A tyrosine on a target helix is the landmark of this site: an aromatic ring with a polar tip, offering a binder both a greasy surface and a chance to hydrogen bond. The target is phosphopantetheine adenylyltransferase from Oceanospirillales, an enzyme of coenzyme A synthesis, and the binder is a small helical protein.

Target sequence: MTTIVYPGTFDPITNGHIDLIERAAPLFERLLVAVAASPRKRPALSLDQRVTLASEVLSGIPNVEVIGFDGLTTDFLIEQEARVLLRGLRSSADFDYELQLAQINRIQLPGTESLFMAPAPENACISSTIVREIARLHGDVSRLVPAAVAQALSVRFADEAAERGE
Starting binder sequence: SDELKAALEAKNPEELEEFFEEFIKEFKKNGGDSEAIEEFQELIQSATPEQLKLLSELMEEFR

Modelled complex:
Amino acid sequence: MTTIVYPGTFDPITNGHIDLIERAAPLFERLLVAVAASPRKRPALSLDQRVTLASEVLSGIPNVEVIGFDGLTTDFLIEQEARVLLRGLRSSADFDYELQLAQINRIQLPGTESLFMAPAPENACISSTIVREIARLHGDVSRLVPAAVAQALSVRFADEAAERGE
Amino acid sequence: SDELKAALEAKNPEELEEFFEEFIKEFKKNGGDSEAIEEFQELIQSATPEQLKLLSELMEEFR
Repeated sequence: MTTIVYPGTFDPITNGHIDLIERAAPLFERLLVAVAASPRKRPALSLDQRVTLASEVLSGIPNVEVIGFDGLTTDFLIEQEARVLLRGLRSSADFDYELQLAQINRIQLPGTESLFMAPAPENACISSTIVREIARLHGDVSRLVPAAVAQALSVRFADEAAERGE
Repeated sequence: SDELKAALEAKNPEELEEFFEEFIKEFKKNGGDSEAIEEFQELIQSATPEQLKLLSELMEEFR
């Protein structure tokens, strides 16, 4: 019985993340989407918003749960009695970075393993950073994220523009 | 190395955080060449468990 943990900031969750979760979930007994607080990245959406949006858009997948956390990924793994991490992988440079992080995680919590999945080809270019940049410029993100996510970003960046008198 | 270990121990928390952020940034720029990987491995070996906690947290945030 294997629980796999998919950690990330998910600011916001995108169609790329959802595709990967949909393909990973049937391979494991349970998949936890672990939404990191990530205060240094200064997320556009609050932790509660990111958890709520991810929970809503993933609600159709029975063995998937969404949980927010702050602090170390390995502490979260201990709390959830899990030892397997899911990572998305787009390039060889991503792999070298993830390999170093996987080694540190294994040192911090022996028995920790990282599994990697490639994105489906149609989702390879979707990233939360690109989605946020398009939304900040009031562009159309409807092909990149679910409607609820697009709405949340629209409100968020309308508020930001109003604060600057734009 | 003993030199790197001593240099890390000499840093206050804010300085250590800045050092790790810059180290991560440079690693991402250099795209996993063998020298960059070796330098990262030496950092991992020289850091204390508490320093590794901070490093992993920063790496997760800057993925």

That tyrosine is the target's Tyr97. In the starting model it meets the binder's Ile24, Phe27, Lys28, Met59 and Arg63. Around it lie basic Arg40, Lys41 and Arg87, acidic Asp75, Asp96 and Glu98, and greasy Leu72, Leu101 and Ile104. Every structure and every outcome below comes from a computational model; none has been measured in a laboratory.

Cover each answer and commit to a guess first. Each candidate starts from the best design so far, and its mutations are kept only if that design is replaced.

## Candidate 1: position 24

What happens with Ile24→Leu, a swap of one greasy side chain for another on the binder's helix 2?

Prediction: the modelled interface improves, and Leu24 is carried forward. The contacts don't explain why. Ile24 lies against the target's Tyr97, whereas Leu24 only grazes it, and the binder's Gln41 loses a hydrogen bond to Gln103. On the other side, the binder's Phe62 gains contact with the target's Lys41.

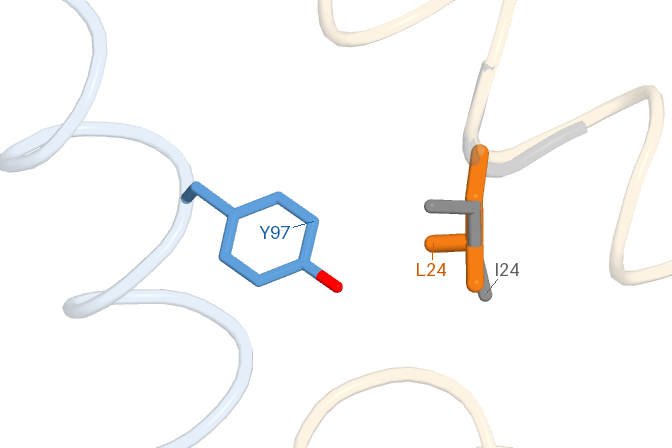
Ile24→Leu near the target's Tyr97, with the old side chain in gray, the new one in orange and the target in blue. Throughout, dashed lines are the polar contacts of just the one model drawn; the text follows the consensus of the predictions, so the two can differ.

## Candidate 2: positions 31, 37 and 61

What do Gly31→Asn in a loop, Ile37→Tyr on helix 3 and Glu61→Gln on helix 4 do together?

Prediction: the effect is negative, so the best design so far stands. Tyr37 makes new contact with the target's Asp96, Leu99 and Gln100, and Asn31 reaches Ala93. Gln61 keeps hydrogen bonds around Arg40 and Lys41 but loses Glu61's salt bridge with Arg40. That lost charge pairing may outweigh the additions, though the three mutations are not separated.

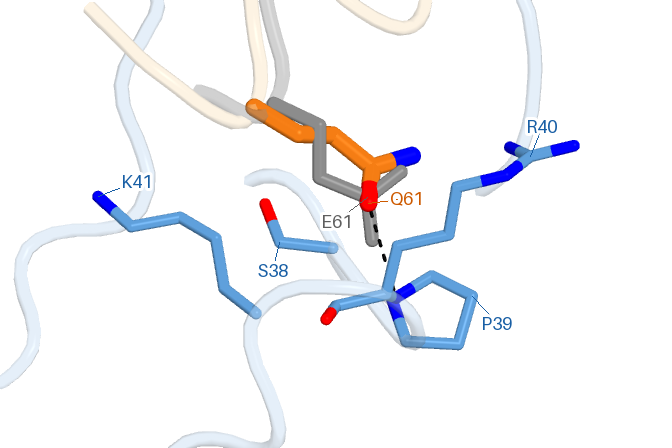
Glu61→Gln beside the target's Ser38, Pro39, Arg40 and Lys41.

## Candidate 3: positions 22, 53 and 57

How does the binder respond to Glu22→Gln on helix 2 with Lys53→Arg and Glu57→Arg on helix 4?

Prediction: the modelled interface is essentially unchanged, and none of the three is kept. Arg53 still covers the target's Leu72 and adds a salt bridge with Asp75. Arg57 gives up Glu57's salt bridge with the target's Arg40 and rests on Leu72 instead. Position 22 has no lasting contact either way. One charge pair gained and another lost may roughly cancel.

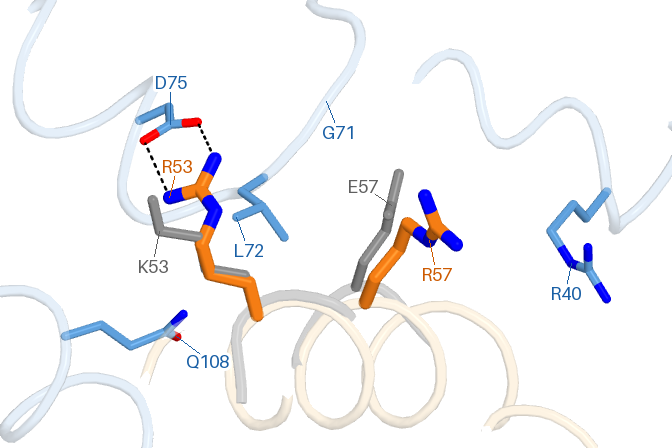
Lys53→Arg and Glu57→Arg near the target's Arg40, Gly71, Leu72, Asp75 and Gln108.

## Candidate 4: position 56

Ser56 is a small polar residue on helix 4. What does the longer Ser56→Gln do alone?

Prediction: the interface deteriorates, and Ser56 stays. This is surprising, because the contacts look richer. Ser56 only skims the target, while Gln56 lies on Leu72 and Ile104 and hydrogen bonds to Thr74 and Asn105. The binder's Glu61 does lose a hydrogen bond to the backbone of Lys41, but the contacts as a whole don't account for the result.

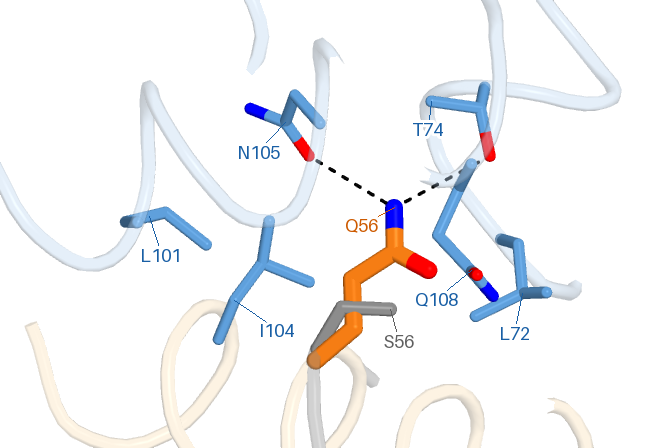
Ser56→Gln near the target's Leu72, Thr74, Leu101, Ile104, Asn105 and Gln108.

## Candidate 5: positions 53, 56 and 57

What if Lys53→Arg, Ser56→Gln and Glu57→Arg, all on helix 4, arrive together?

Prediction: the effect is positive, and all three are carried forward. Arg53 pairs with the target's Asp75 while still covering Leu72. Gln56 hydrogen bonds to Thr74, Asn105 and Gln108. Arg57, however, now sits near the target's Arg40, positive beside positive, where Glu57 had formed a salt bridge. Ser56→Gln alone is predicted to hurt, so the gain seems to depend on the combination; which partner matters is not isolated.

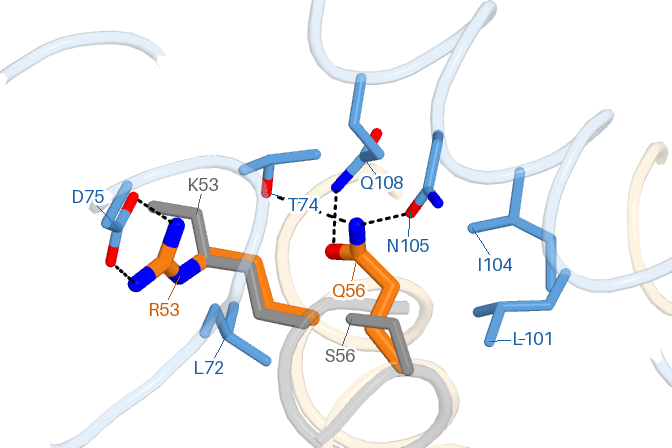
Ser56→Gln and Lys53→Arg near the target's Leu72, Thr74, Asp75, Leu101, Ile104, Asn105 and Gln108.

## Candidate 6: positions 17, 21 and 60

Consider Glu17→Arg and Glu21→Ala on helix 2, plus Glu60→Asp on helix 4. Which way does the model lean?

Prediction: the interface deteriorates sharply, and the best design so far is unchanged. Glu17 holds a salt bridge with the target's Arg40; Arg17 places a matching positive charge there, a likely source of repulsion. Asp60 keeps a hydrogen bond to the side chain of Thr73 but loses the one to its backbone. Position 21 has no lasting contact before or after. The share of each mutation is unknown.

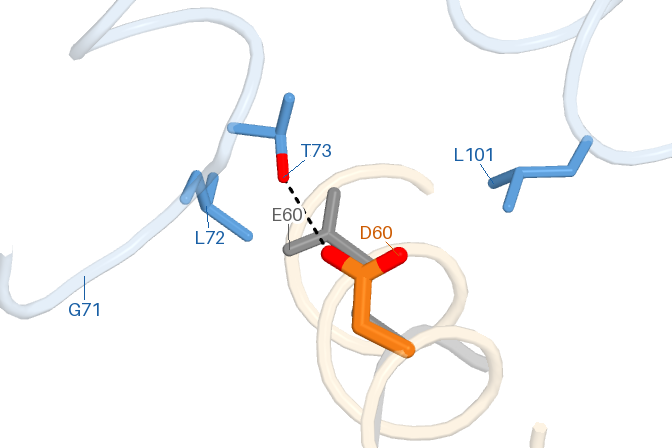
Glu60→Asp near the target's Gly71, Leu72, Thr73 and Leu101.

## Candidate 7: positions 24, 60 and 63

What follows from Leu24→Phe on helix 2, Glu60→Leu on helix 4 and Arg63→Gln at the chain's end?

Prediction: the effect is negative, and nothing is kept. Phe24 settles on the target's Tyr97 more fully than Leu24 does. Leu60, though, trades Glu60's hydrogen bonds with Thr73 for contact with Pro7. Gln63 touches Tyr97 and hydrogen bonds to Glu98, but without Arg63's positive charge the salt bridge to Glu98 is gone. Lost polar and charged pairing may explain the fall, with no single culprit identified.

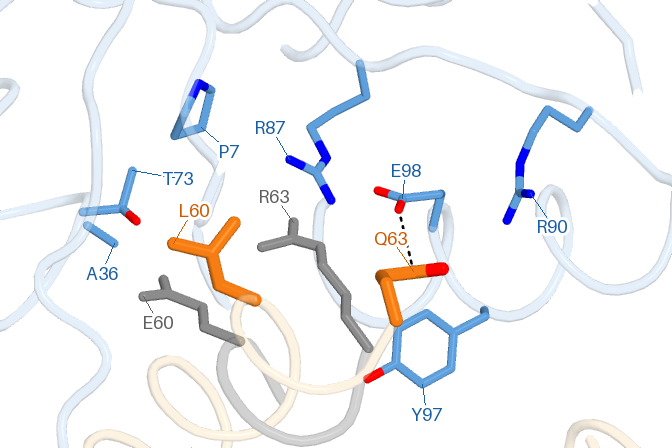
Glu60→Leu and Arg63→Gln near the target's Pro7, Ala36, Thr73, Arg87, Arg90, Tyr97 and Glu98.

## Candidate 8: position 22

Does Glu22→Gln, which removes one negative charge from helix 2, matter by itself?

Prediction: there is no appreciable change, and Glu22 remains for now. Neither side chain holds a lasting contact with the target, so a neutral outcome is unsurprising.

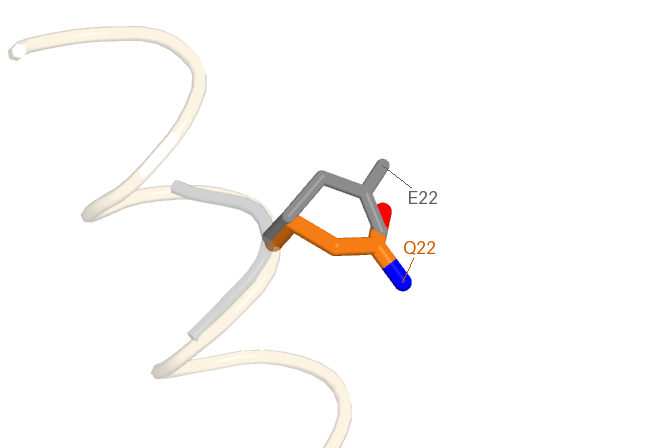
Glu22→Gln, with no target residue close enough to be drawn.

## Candidate 9: positions 55, 58 and 63

What becomes of the interface with Leu55→Glu and Leu58→Phe on helix 4 and Arg63→Tyr at the chain's end?

Prediction: the interface deteriorates sharply, and the best design so far stands. The model cannot place this variant reliably, so its new contacts can't be described. In the existing design, Leu55 lies on the target's Ile104, Leu58 skims Tyr97 and Arg63 forms a salt bridge with Glu98. Putting a charge at greasy position 55 is a plausible contributor, but the mutations come as a set.

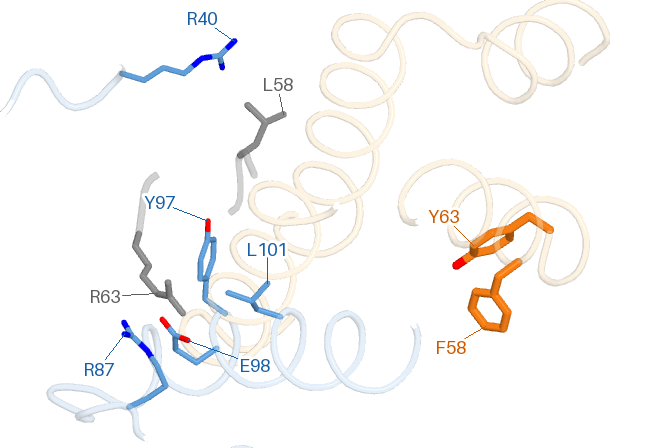
Arg63→Tyr and Leu58→Phe laid onto the earlier design's pose, near the target's Arg40, Arg87, Tyr97, Glu98 and Leu101.

## Candidate 10: positions 22, 42 and 62

What do Glu22→Gln on helix 2, Glu42→Asp on helix 3 and Phe62→Met on helix 4 do as a group?

Prediction: the modelled interface improves, and all three are carried forward. Positions 22 and 42 have no lasting target contact, and Met62, like Phe62, only grazes the target's Tyr97. The one visible gain is that the binder's Arg63 now lies against Tyr97. Glu22→Gln alone is neutral, which points towards the other two, but the contacts leave the cause open.

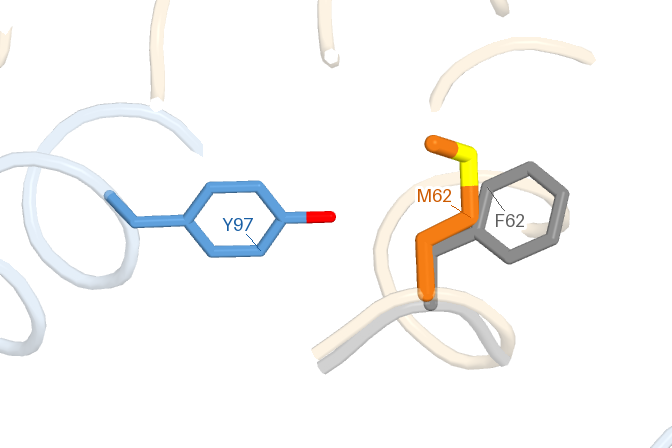
Phe62→Met near the target's Tyr97.

## Candidate 11: positions 27, 57 and 63

How does the design take Phe27→Asn on helix 2, Arg57→His on helix 4 and Arg63→Lys at the chain's end?

Prediction: the effect is strongly negative, and all three are dropped. Phe27 spreads over the target's Asp96, Tyr97 and Gln100; Asn27 keeps only a hydrogen bond to Gln100. His57 merely brushes Arg40 and Leu72. Lys63 preserves the salt bridge with Glu98. Losing a large aromatic side chain beside Tyr97 probably matters, though it is not tested alone.

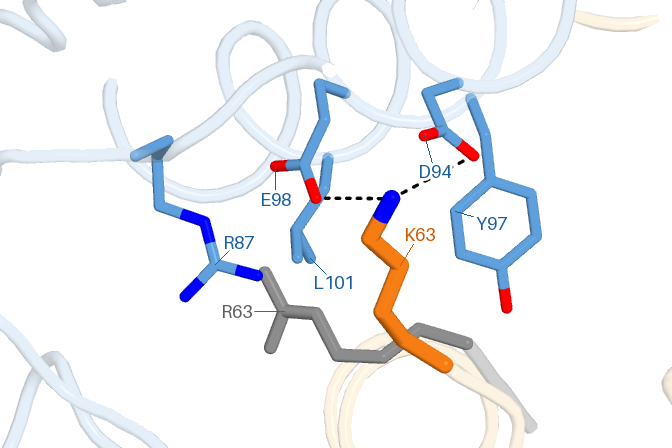
Arg63→Lys near the target's Arg87, Asp94, Tyr97, Glu98 and Leu101.

## Candidate 12: positions 44, 55 and 61

What is the result of Ile44→Ala on helix 3 with Leu55→Phe and Glu61→Arg on helix 4?

Prediction: the interface deteriorates sharply, leaving the best design so far in place. Ile44 rests on the target's Ile104, but the smaller Ala44 only brushes Ile107. Phe55 still covers Ile104. Arg61 remains against the target's Arg40, now with the same charge, and the binder's Glu17 loses its own salt bridge there. Repulsion at Arg40 may contribute; the mutations are not separated.

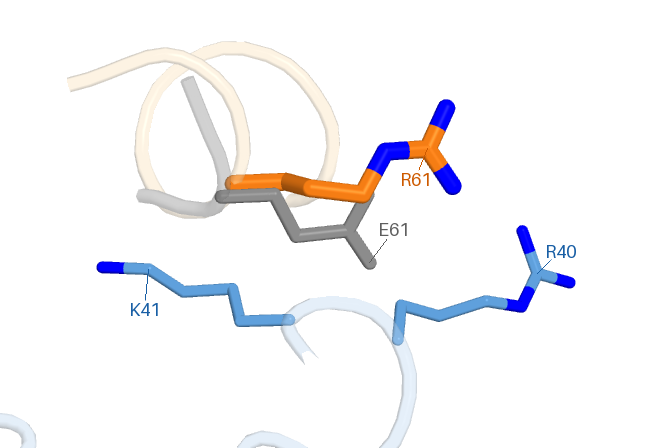
Glu61→Arg near the target's Arg40 and Lys41.

## Candidate 13: positions 53, 57 and 63

Arg53→Phe and Arg57→Tyr on helix 4, with Arg63→Leu at the chain's end, replace three positive charges. With what effect?

Prediction: the effect is strongly negative, and the arginines stay. Phe53 touches the target's Leu72 and Gln108, Tyr57 rests on Arg40 and Leu72, and Leu63 lies on Tyr97 and Glu98. Contact is therefore plentiful, but uncharged side chains can't preserve the salt bridges of Arg53 with Asp75 and Arg63 with Glu98. That is a likely part of the loss.

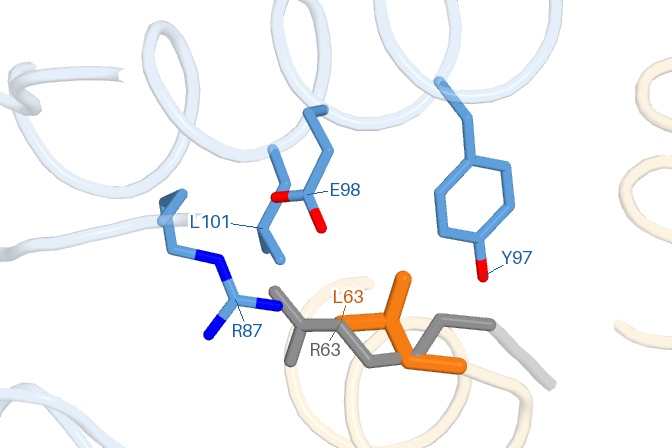
Arg63→Leu near the target's Arg87, Tyr97, Glu98 and Leu101.

## Candidate 14: positions 32, 60 and 62

What do Gly32→Ala in a loop and Glu60→Lys and Met62→Lys on helix 4 do together?

Prediction: the interface deteriorates sharply, and none is adopted. The variant has no trustworthy modelled placement, so only the earlier contacts can be read. There, Gly32's backbone hydrogen bonds to the target's Asp96, Glu60 hydrogen bonds to Thr73, and Met62 grazes Tyr97. Which change does the damage can't be told.

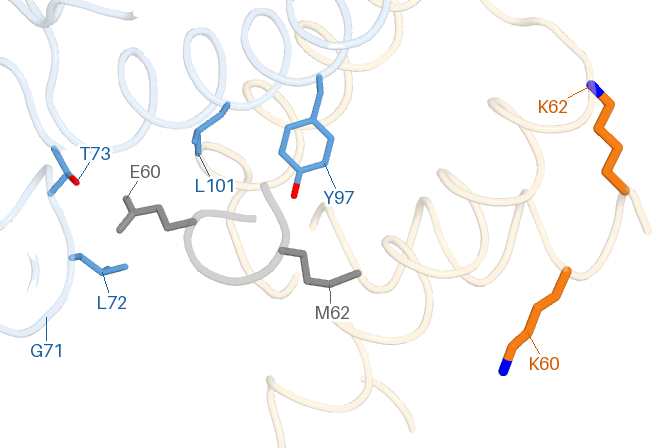
Glu60→Lys and Met62→Lys laid onto the earlier design's pose, near the target's Gly71, Leu72, Thr73, Tyr97 and Leu101.

## Candidate 15: position 40

What does trimming an aromatic side chain on helix 3, Phe40→Ala, do on its own?

Prediction: the effect is negative, and Phe40 stays. Ala40 still touches the target's Gln100, and the binder's Ile44 now reaches that residue too, but Arg63 loses its contact with Tyr97. The smaller side chain probably offers less surface to the target.

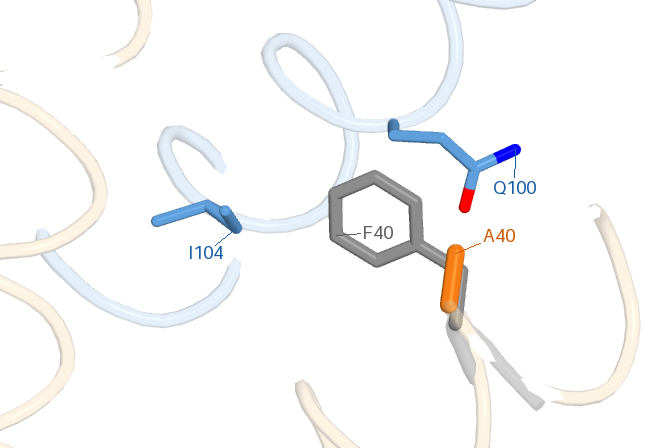
Phe40→Ala near the target's Gln100 and Ile104.

## Candidate 16: positions 17, 24 and 40

Which way do Glu17→Ala and Leu24→Lys on helix 2 and Phe40→Trp on helix 3 push the design?

Prediction: the interface deteriorates sharply, and the best design so far stands. Again the model gives no dependable placement. Before the change, Glu17 forms a salt bridge with the target's Arg40, Leu24 skims Tyr97 and Phe40 lies on Gln100. Ala17 can't supply the negative charge that Arg40 pairs with, which may contribute, but the larger ring at 40 isn't judged separately.

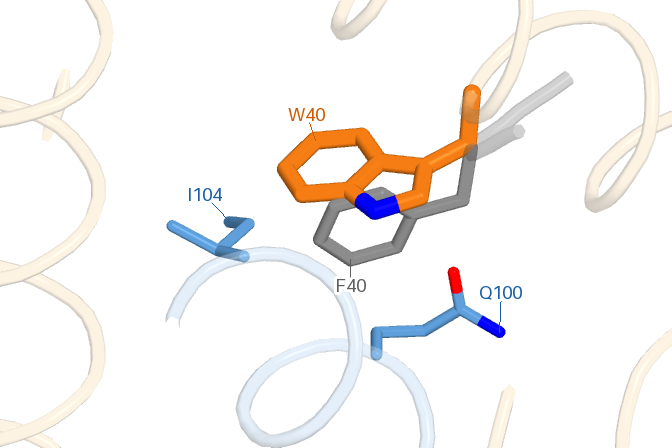
Phe40→Trp near the target's Gln100 and Ile104.

## Candidate 17: position 24

Leu24→Met swaps one greasy side chain on helix 2 for a more flexible one. Is it a harmless exchange?

Prediction: the interface deteriorates, and Leu24 stays. Both side chains only skim the target's Tyr97, so the listed contacts give no reason for the difference.

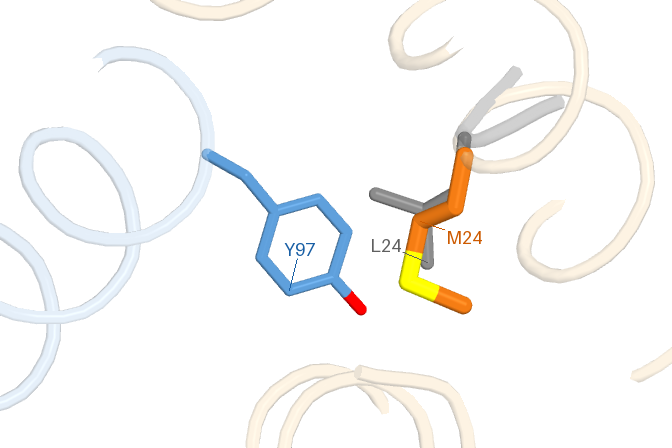
Leu24→Met near the target's Tyr97.

## Candidate 18: position 56

With Arg53 and Arg57 in place, what does the reversal Gln56→Ser on helix 4 do?

Prediction: the effect is negative, and Gln56 stays. Ser56 keeps a hydrogen bond to the target's Gln108 but loses those to Thr74 and Asn105, along with contact on Leu72 and Ile104. The binder's Glu60 regains a salt bridge with Arg87, which evidently doesn't compensate. The shorter side chain probably reaches too little of the target.

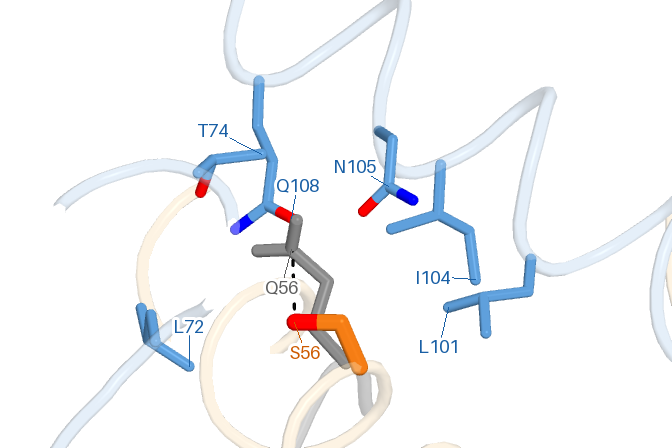
Gln56→Ser near the target's Leu72, Thr74, Leu101, Ile104, Asn105 and Gln108.

## The overall best

The overall best is the design set by candidate 10. It carries Glu22→Gln, Ile24→Leu, Glu42→Asp, Lys53→Arg, Ser56→Gln, Glu57→Arg and Phe62→Met, and its modelled interface is much improved over the start.

Final binder sequence: SDELKAALEAKNPEELEEFFEQFLKEFKKNGGDSEAIEEFQDLIQSATPEQLRLLQRLMEEMR

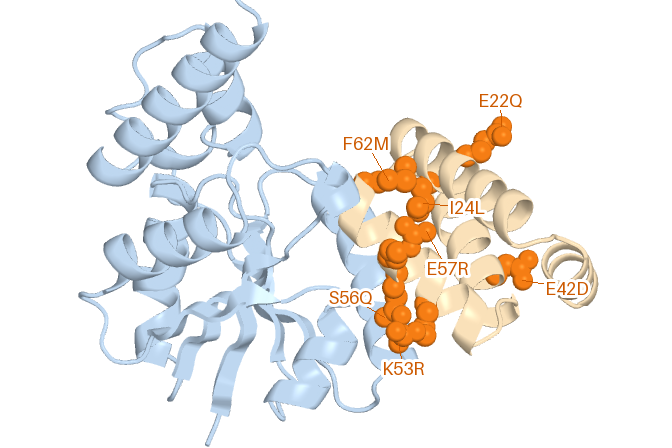
The whole final complex, with the target in pale blue, the binder in pale orange and the side chains that differ from the start as orange spheres.

## What this target wants from a binder

The predictions favor a greasy core flanked by well-placed charges. Around the target's Tyr97, Gln100 and Ile104, the binder's Phe27, Phe40, Ile44, Leu55 and Met59 supply the surface. Phe40 has the clearest support, since trimming it alone is predicted to hurt. Changes at 27, 44 and 55 appear only in losing groups, and Met59 is never varied. Position 24 favors leucine over isoleucine and methionine, for reasons the contacts don't show.

Near the target's Arg40, acidic side chains at 17 and 61 look suitable: every replacement tried there sits in a losing group. Yet Arg57 belongs to an improving group despite facing Arg40, so like charge nearby is a warning rather than a veto. Arg53 suits Asp75, and Arg63 suits Glu98, but Lys63 keeps that salt bridge within a strongly losing group, so the pairing alone may not be enough. Glu60, which hydrogen bonds to Thr73, is likewise replaced only in losing groups.

Position 56 teaches context. Glutamine is predicted to hurt before Arg53 and Arg57 arrive and to help once they are present. Position 22, far from the target, tolerates either glutamate or glutamine.

What the predictions advise against is shrinking the greasy contacts, placing charge among them, or giving up salt bridges for mere contact. Where mutations came together, these remain inferences to test one at a time.